Client: What stands out at this site on the target, an acylphosphatase from Negativicutes? I am starting from a nanobody, with both chains numbered sequentially rather than by an antibody scheme.

Target: MKRLFAQAYGRVQGVGFRYFVQSAAKKYGLSGWVKNMSDGSVTMEVQGDAPKLDSLFAEIKKGNVFIKVARIDTKSINIVDGDNGFDIKY

Starting nanobody: QVQLVESGGGLVQAGGSLRLSCAASGRTPSILPMGWFRQAPGKEREFVAVVDFRGGTTDYAHSVKGRFTISRDNAKNTVYLQMNSLKPEDTAVYYCAVAALIRGGSVKGYWGQGTQVTVSS

Predicted structure:
Amino acid sequence: MKRLFAQAYGRVQGVGFRYFVQSAAKKYGLSGWVKNMSDGSVTMEVQGDAPKLDSLFAEIKKGNVFIKVARIDTKSINIVDGDNGFDIKY
Amino acid sequence: QVQLVESGGGLVQAGGSLRLSCAASGRTPSILPMGWFRQAPGKEREFVAVVDFRGGTTDYAHSVKGRFTISRDNAKNTVYLQMNSLKPEDTAVYYCAVAALIRGGSVKGYWGQGTQVTVSS
Repeated sequence: MKRLFAQAYGRVQGVGFRYFVQSAAKKYGLSGWVKNMSDGSVTMEVQGDAPKLDSLFAEIKKGNVFIKVARIDTKSINIVDGDNGFDIKY
Repeated sequence: QVQLVESGGGLVQAGGSLRLSCAASGRTPSILPMGWFRQAPGKEREFVAVVDFRGGTTDYAHSVKGRFTISRDNAKNTVYLQMNSLKPEDTAVYYCAVAALIRGGSVKGYWGQGTQVTVSS
């Protein structure tokens, strides 16, 4: 069980990226949130099993025809007890 | 499978306007983004604009921002590109694209046949 903070750069806003991340996180049983930032980047916190986190970030890096992640920075952070679900923050 | 049909291209003088349409049929892509790319002769296909399924969140290439507006009508499964203040460098084949769900929940990109836009000086 670990929690990561991540910040994604590239073509990541206005392209369905937050829904993409939420859908993948729910598929892998991960909790946390994802939010658009005013500088055009997207931040997230994601918590769960390490192999499932790896799967999520592999999908994020792959993207799709519209989503292009040019760079994603990750950092380990403290676990949040009782964290449930995966929300899109505004 | 998703089929995309573009229309609205043509010849227009610089400074003029055109409105492109792209109708999607087959599986409904209403929950995934739709958008436009373009390809000028001898160049790689480049991103133009994209809109999310709700029509509120959009993004544009820097070269068209402020001049082009993307919108969508989910009831008709159609996306539009309003192109104003057209320049000769906007001359290209314009392709509609969608990222759509396929078997097993994977996401695949689909493309239309393209519509020619020619901007004369």

Consultant: A loop phenylalanine, the target's F66. The binder surrounds it with P33 in CDR1, V50 in CDR2, A97 and A99 in CDR3, and framework F37. Nearby lie the target's loop from R11 to G16 and a helix carrying R18, Y19, F20, S23 and K27. Every structure and effect here is predicted, with no binding measurements behind it.

Client: Do the binder mutations F53->Y and V98->E together increase binding, decrease it or leave it unchanged?

Consultant: They decrease predicted binding. F53 in CDR2 has no steady target contact, and V98 in CDR3 only grazes target V65 and F66. The variant has no reliable pose. A charge beside that hydrophobic pair may be costly, but the mutations cannot be separated.

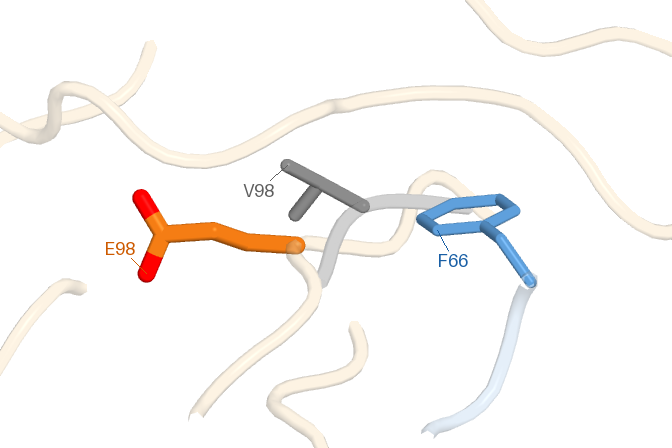
V98->E near target F66, with the old side chain gray, the new one orange and target residues blue. Each close-up shows one of several predicted models, with close polar atoms joined by dashes; the discussion ignores those that don't recur across predictions.

Client: Does a variant with M34->F, F53->I, R54->E and A99->P bind more tightly than the starting design?

Consultant: No, less tightly in the prediction, and with no dependable pose. Originally, binder R54 hydrogen-bonds to target Y19, while A99 rests on target F66 and M34 in CDR1 brushes it. Charge reversal, added bulk or proline's rigid backbone could each be responsible.

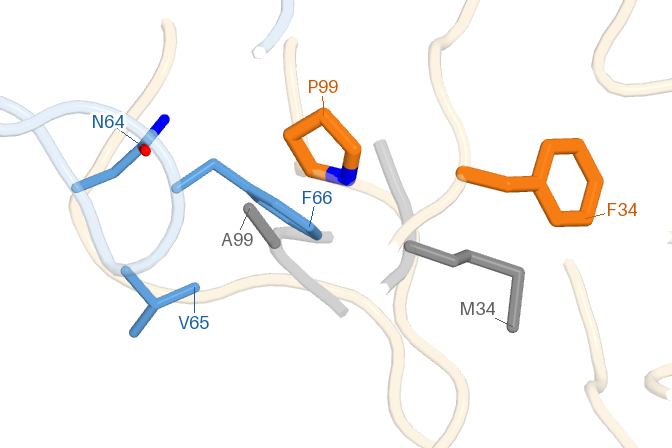
A99->P and M34->F with target N64, V65 and F66.

Client: Would P33->A disrupt binding?

Consultant: No, it enhances predicted binding and becomes the running best. Alanine keeps proline's contacts with target V15 and F66. Binder L32, D52 and R54 now lie against target G16, G14 and Y19 respectively, while T57 eases off G14. Removing the ring may let the loops settle closer.

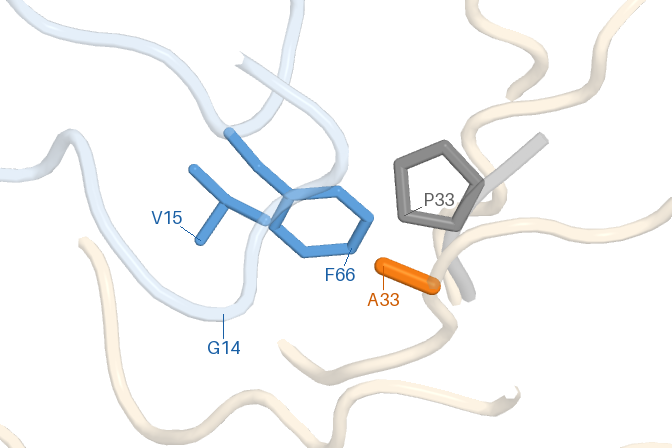
P33->A with target G14, V15 and F66.

Client: Is the variant with G55->D, L101->I, V107->T and G109->D a stronger binder than the running best?

Consultant: Yes, predicted to be far stronger, so all four carry forward. Positions 55 and 101 go from no steady contact to a salt bridge between CDR2's D55 and target R18, and packing of CDR3's I101 on target S23. Also in CDR3, T107 keeps valine's contact with target F20 but leaves Y19. Where G109 skimmed target V65, D109 lies against N64 and V65 and hydrogen-bonds to the V65 backbone.

Elsewhere, binder L32 trades target G16 for F20, F47 reaches F66, and D52 gains a backbone hydrogen bond with G14, though G105 loses one to S23. The new polar pairings plausibly help, but no single mutation can take the credit.

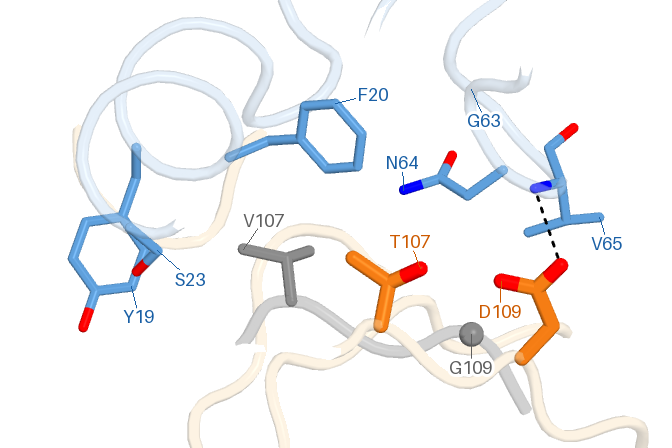
V107->T and G109->D with target Y19, F20, S23, G63, N64 and V65.

Client: Should S30->T and A97->V go into affinity maturation?

Consultant: No, they seem to undermine predicted binding. In CDR1, T30 loses serine's faint touch on target Y19. V97 meets target V65 and F66 just as alanine does. The branched side chain may crowd them, though the contacts do not settle the cause.

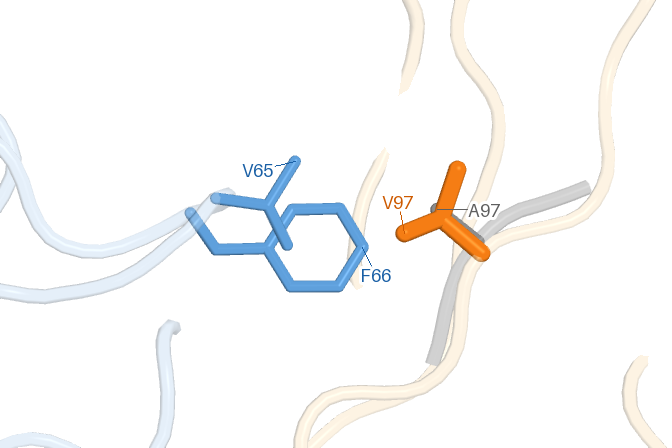
A97->V beside target V65 and F66.

Client: If we make T57->G and G104->S, do we lose affinity?

Consultant: No, we are predicted to gain it, and this becomes the running best. Before and after, CDR2 position 57 only grazes target G14, and CDR3 position 104 target K27. The difference appears at binder T107, which now nestles against target N64 and hydrogen-bonds to it, suggesting an indirect effect through loop shape.

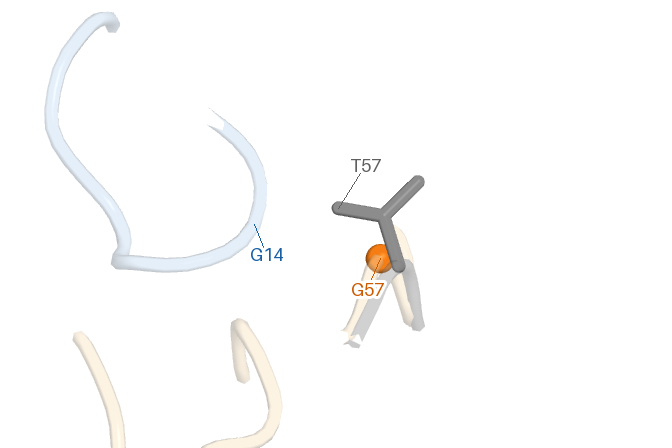
T57->G near target G14.

Client: How would you classify the effect of T58->H with T107->V?

Consultant: Predicted binding decreases. Either residue at CDR2 position 58 just brushes target G14. V107 still contacts target F20 and N64, but lacks the hydroxyl and loses the N64 hydrogen bond. Binder F47 also slips off target F66. The missing bond is a plausible cause, though H58 may contribute.

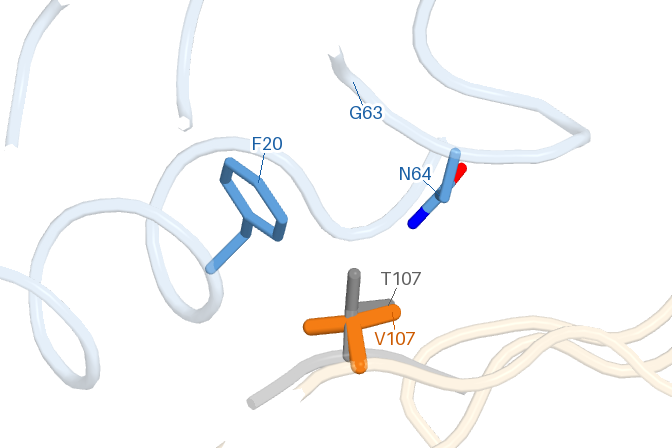
T107->V with target F20, G63 and N64.

Client: Does the variant with S30->G and G57->S bind more tightly than the running best?

Consultant: No, it is modelled as binding less tightly. Position 30 has no steady contact either way, and S57 skims target G14 as glycine does. The contacts leave this loss unexplained.

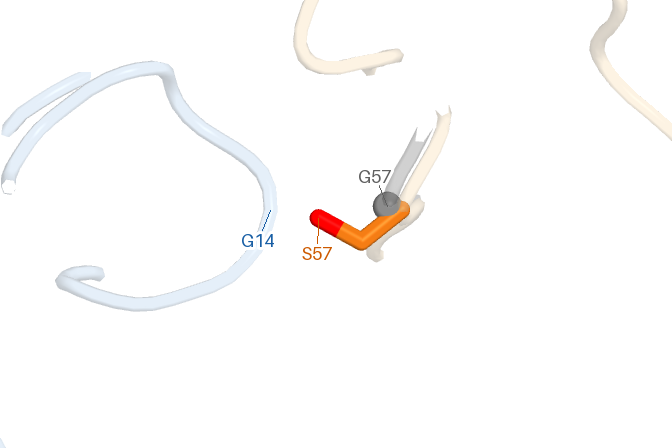
G57->S near target G14.

Client: Would G35->L with S104->G disrupt binding?

Consultant: Yes, predicted binding is severely disrupted, and no trustworthy pose emerges. G35, at the end of CDR1, lies at the edge of target F66, while S104 only grazes target K27. Earlier designs dock with glycine at 104, so I suspect leucine takes up space that F66 needs.

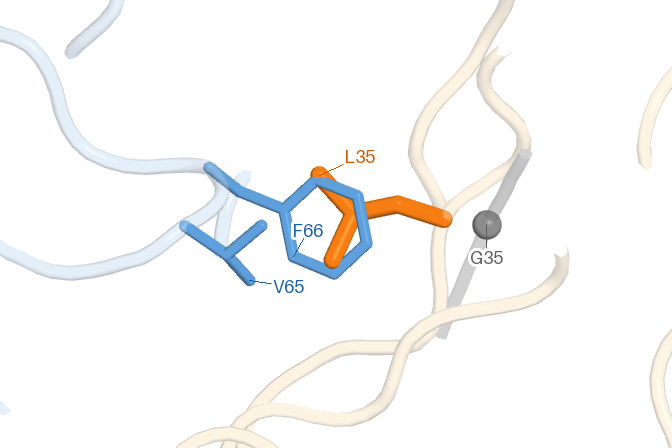
G35->L with target V65 and F66, the variant laid onto the earlier design's pose.

Client: Is the variant with L32->F, A33->H, R54->E and D59->I a stronger binder?

Consultant: No, it is predicted to be far weaker. F32 gives up leucine's packing on target Y19 and F20, and E54 gives up arginine's on Y19. H33 keeps target V15 and F66 and adds a hydrogen bond to the G16 backbone, while binder D52 loses its hold on G14 and G16. CDR2 position 59 shifts its light touch from target R11 and Q13 to Q13 and V15. Histidine may displace D52, but the lost aromatic contacts could matter as much.

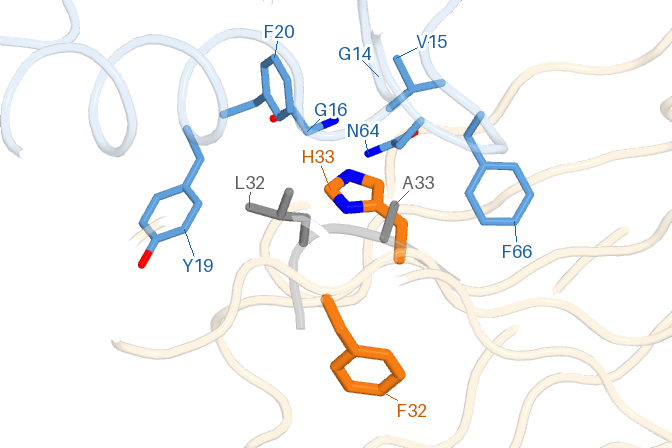
A33->H and L32->F with target G14, V15, G16, Y19, F20, N64 and F66.

Client: Should G35->S and S106->Q go into affinity maturation?

Consultant: No, they appear to undermine predicted binding badly, leaving no credible pose. In the running best, G35 barely meets target F66, and CDR3's S106 barely meets target K27. Even serine may be too large at 35, although Q106 cannot be excluded.

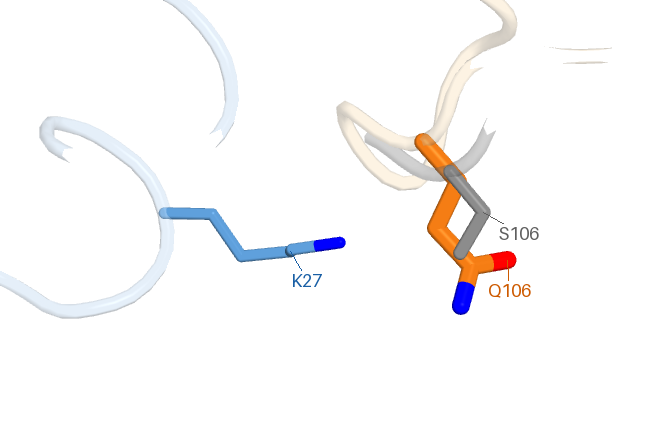
S106->Q near target K27.

Client: If we make R54->K, G57->R, S104->E and G105->I, do we lose affinity?

Consultant: Yes, predicted affinity falls sharply. K54 keeps the contact with target Y19. Positions 57 and 104 exchange glancing contacts for hydrogen bonds, R57 to target Q13 and the E104 backbone to target S23. However, I105 in CDR3 loses glycine's backbone bond to target K27, and binder T107 lets go of target N64. The new bonds apparently cannot make up for a disturbed CDR3.

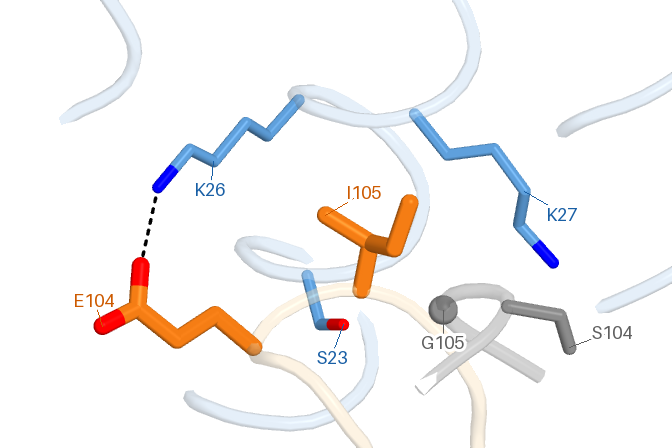
G105->I and S104->E with target S23, K26 and K27.

Client: Does G35->A alone increase binding, decrease it or leave it unchanged?

Consultant: It greatly decreases predicted binding. Alanine presses on target F66, which glycine only grazes. Meanwhile binder F47 loses F66, A97 loses target V65, and T107 loses its bond to target N64. One methyl group seems enough to unseat this target loop, which fits the leucine and serine variants too.

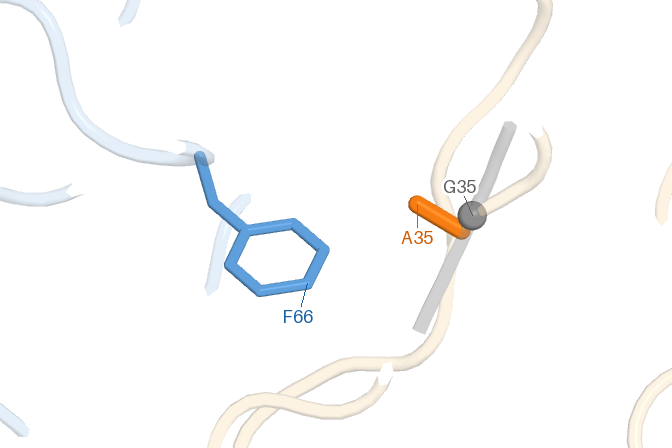
G35->A beside target F66.

Client: Does the G105->V variant bind more tightly than the running best?

Consultant: No, less tightly by prediction. Valine keeps the backbone hydrogen bond to target K27 and adds packing there, so the contacts do not explain it. The loop may need a backbone shape that suits glycine, which would also fit the isoleucine variant.

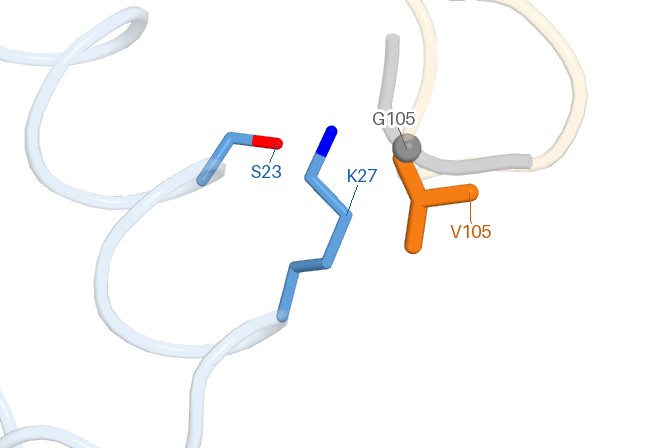
G105->V with target S23 and K27.

Client: Would L32->M with G57->A disrupt binding?

Consultant: Yes, predicted binding is heavily disrupted. M32 sits on target Y19 and F20 like leucine, and A57 skims target G14 like glycine. Yet binder T107 loses both its packing and its hydrogen bond with target N64. Either mutation might shift how the binder sits.

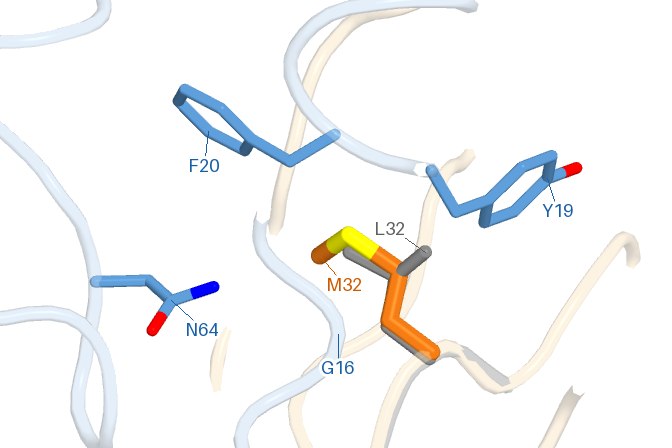
L32->M with target G16, Y19, F20 and N64.

Client: Is the D59->Y variant a stronger binder than the running best?

Consultant: No, it is predicted to be about equivalent, so D59 stays. Aspartate brushes target R11 and Q13, whereas tyrosine lies against R11 and V15. Extra contact here brings no evident benefit.

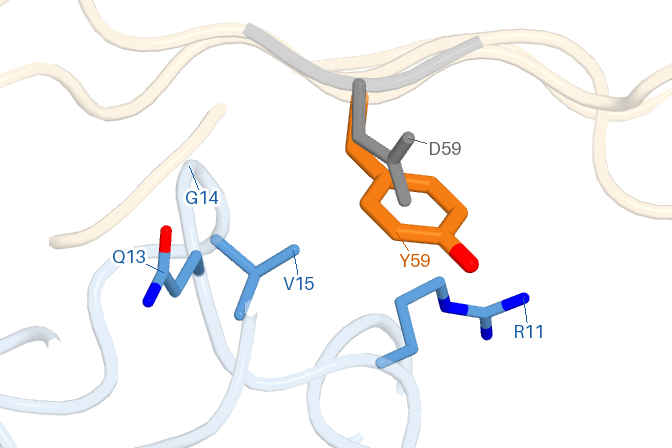
D59->Y with target R11, Q13, G14 and V15.

Client: Should I102->T go into affinity maturation?

Consultant: It is optional, as predicted binding seems unaffected. Neither side chain at this CDR3 position steadily contacts the target, which probably explains the tolerance. The running best keeps I102.

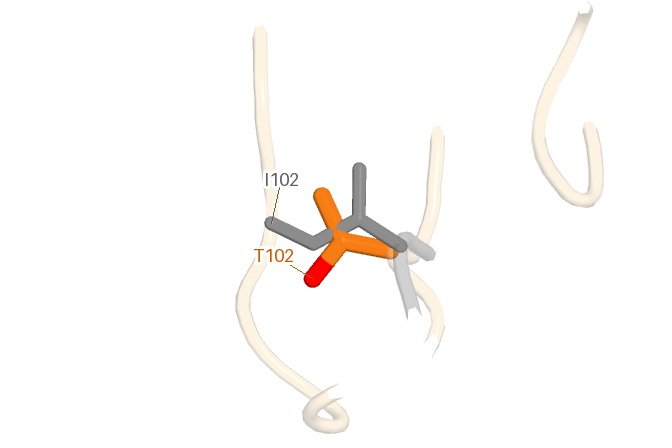
I102->T, with no target residue close enough to draw.

Client: Which design is best overall, and what does this target want from a binder?

Consultant: The best carries P33->A, G55->D, T57->G, L101->I, G104->S, V107->T and G109->D. It is predicted to bind far better than the start, with a confidently modelled interface.

Final nanobody: QVQLVESGGGLVQAGGSLRLSCAASGRTPSILAMGWFRQAPGKEREFVAVVDFRDGGTDYAHSVKGRFTISRDNAKNTVYLQMNSLKPEDTAVYYCAVAAIIRSGSTKDYWGQGTQVTVSS

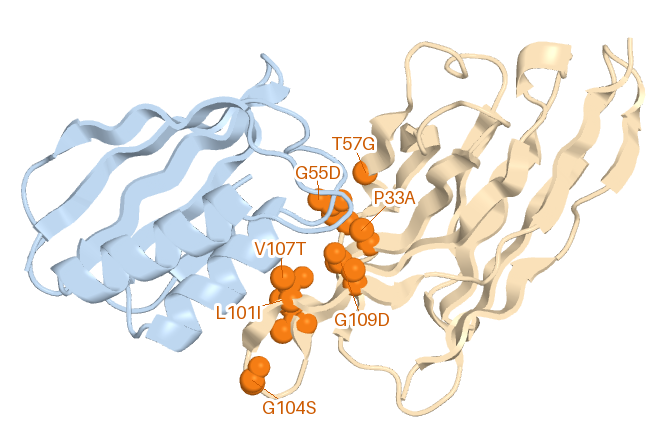
The whole final complex, target pale blue and binder pale orange, with side chains that differ from the start as orange spheres.

Consultant: The predictions favor a roomy hydrophobic pocket for target V65 and F66. Binder F37, F47, V50 and W111 supply the walls, with small residues at 33, 97 and 99 and, most clearly, glycine at 35. On the target's helix, they favor binder L32 against Y19 and F20, R54 against Y19 and I101 against S23.

Around that core they favor polar partners: binder D52 for the backbone of target G14 and G16, D55 for R18, T107 for N64 and D109 for the V65 backbone. Support for these comes from contacts and combined mutations. Glycine is preferred at binder 105 and, less certainly, 57, while 59 and 102 tolerate the substitutions tried.

The predictions argue against filling the space beside target F66, loosening the binder's hold on target N64, or adding contacts at the expense of those already in place.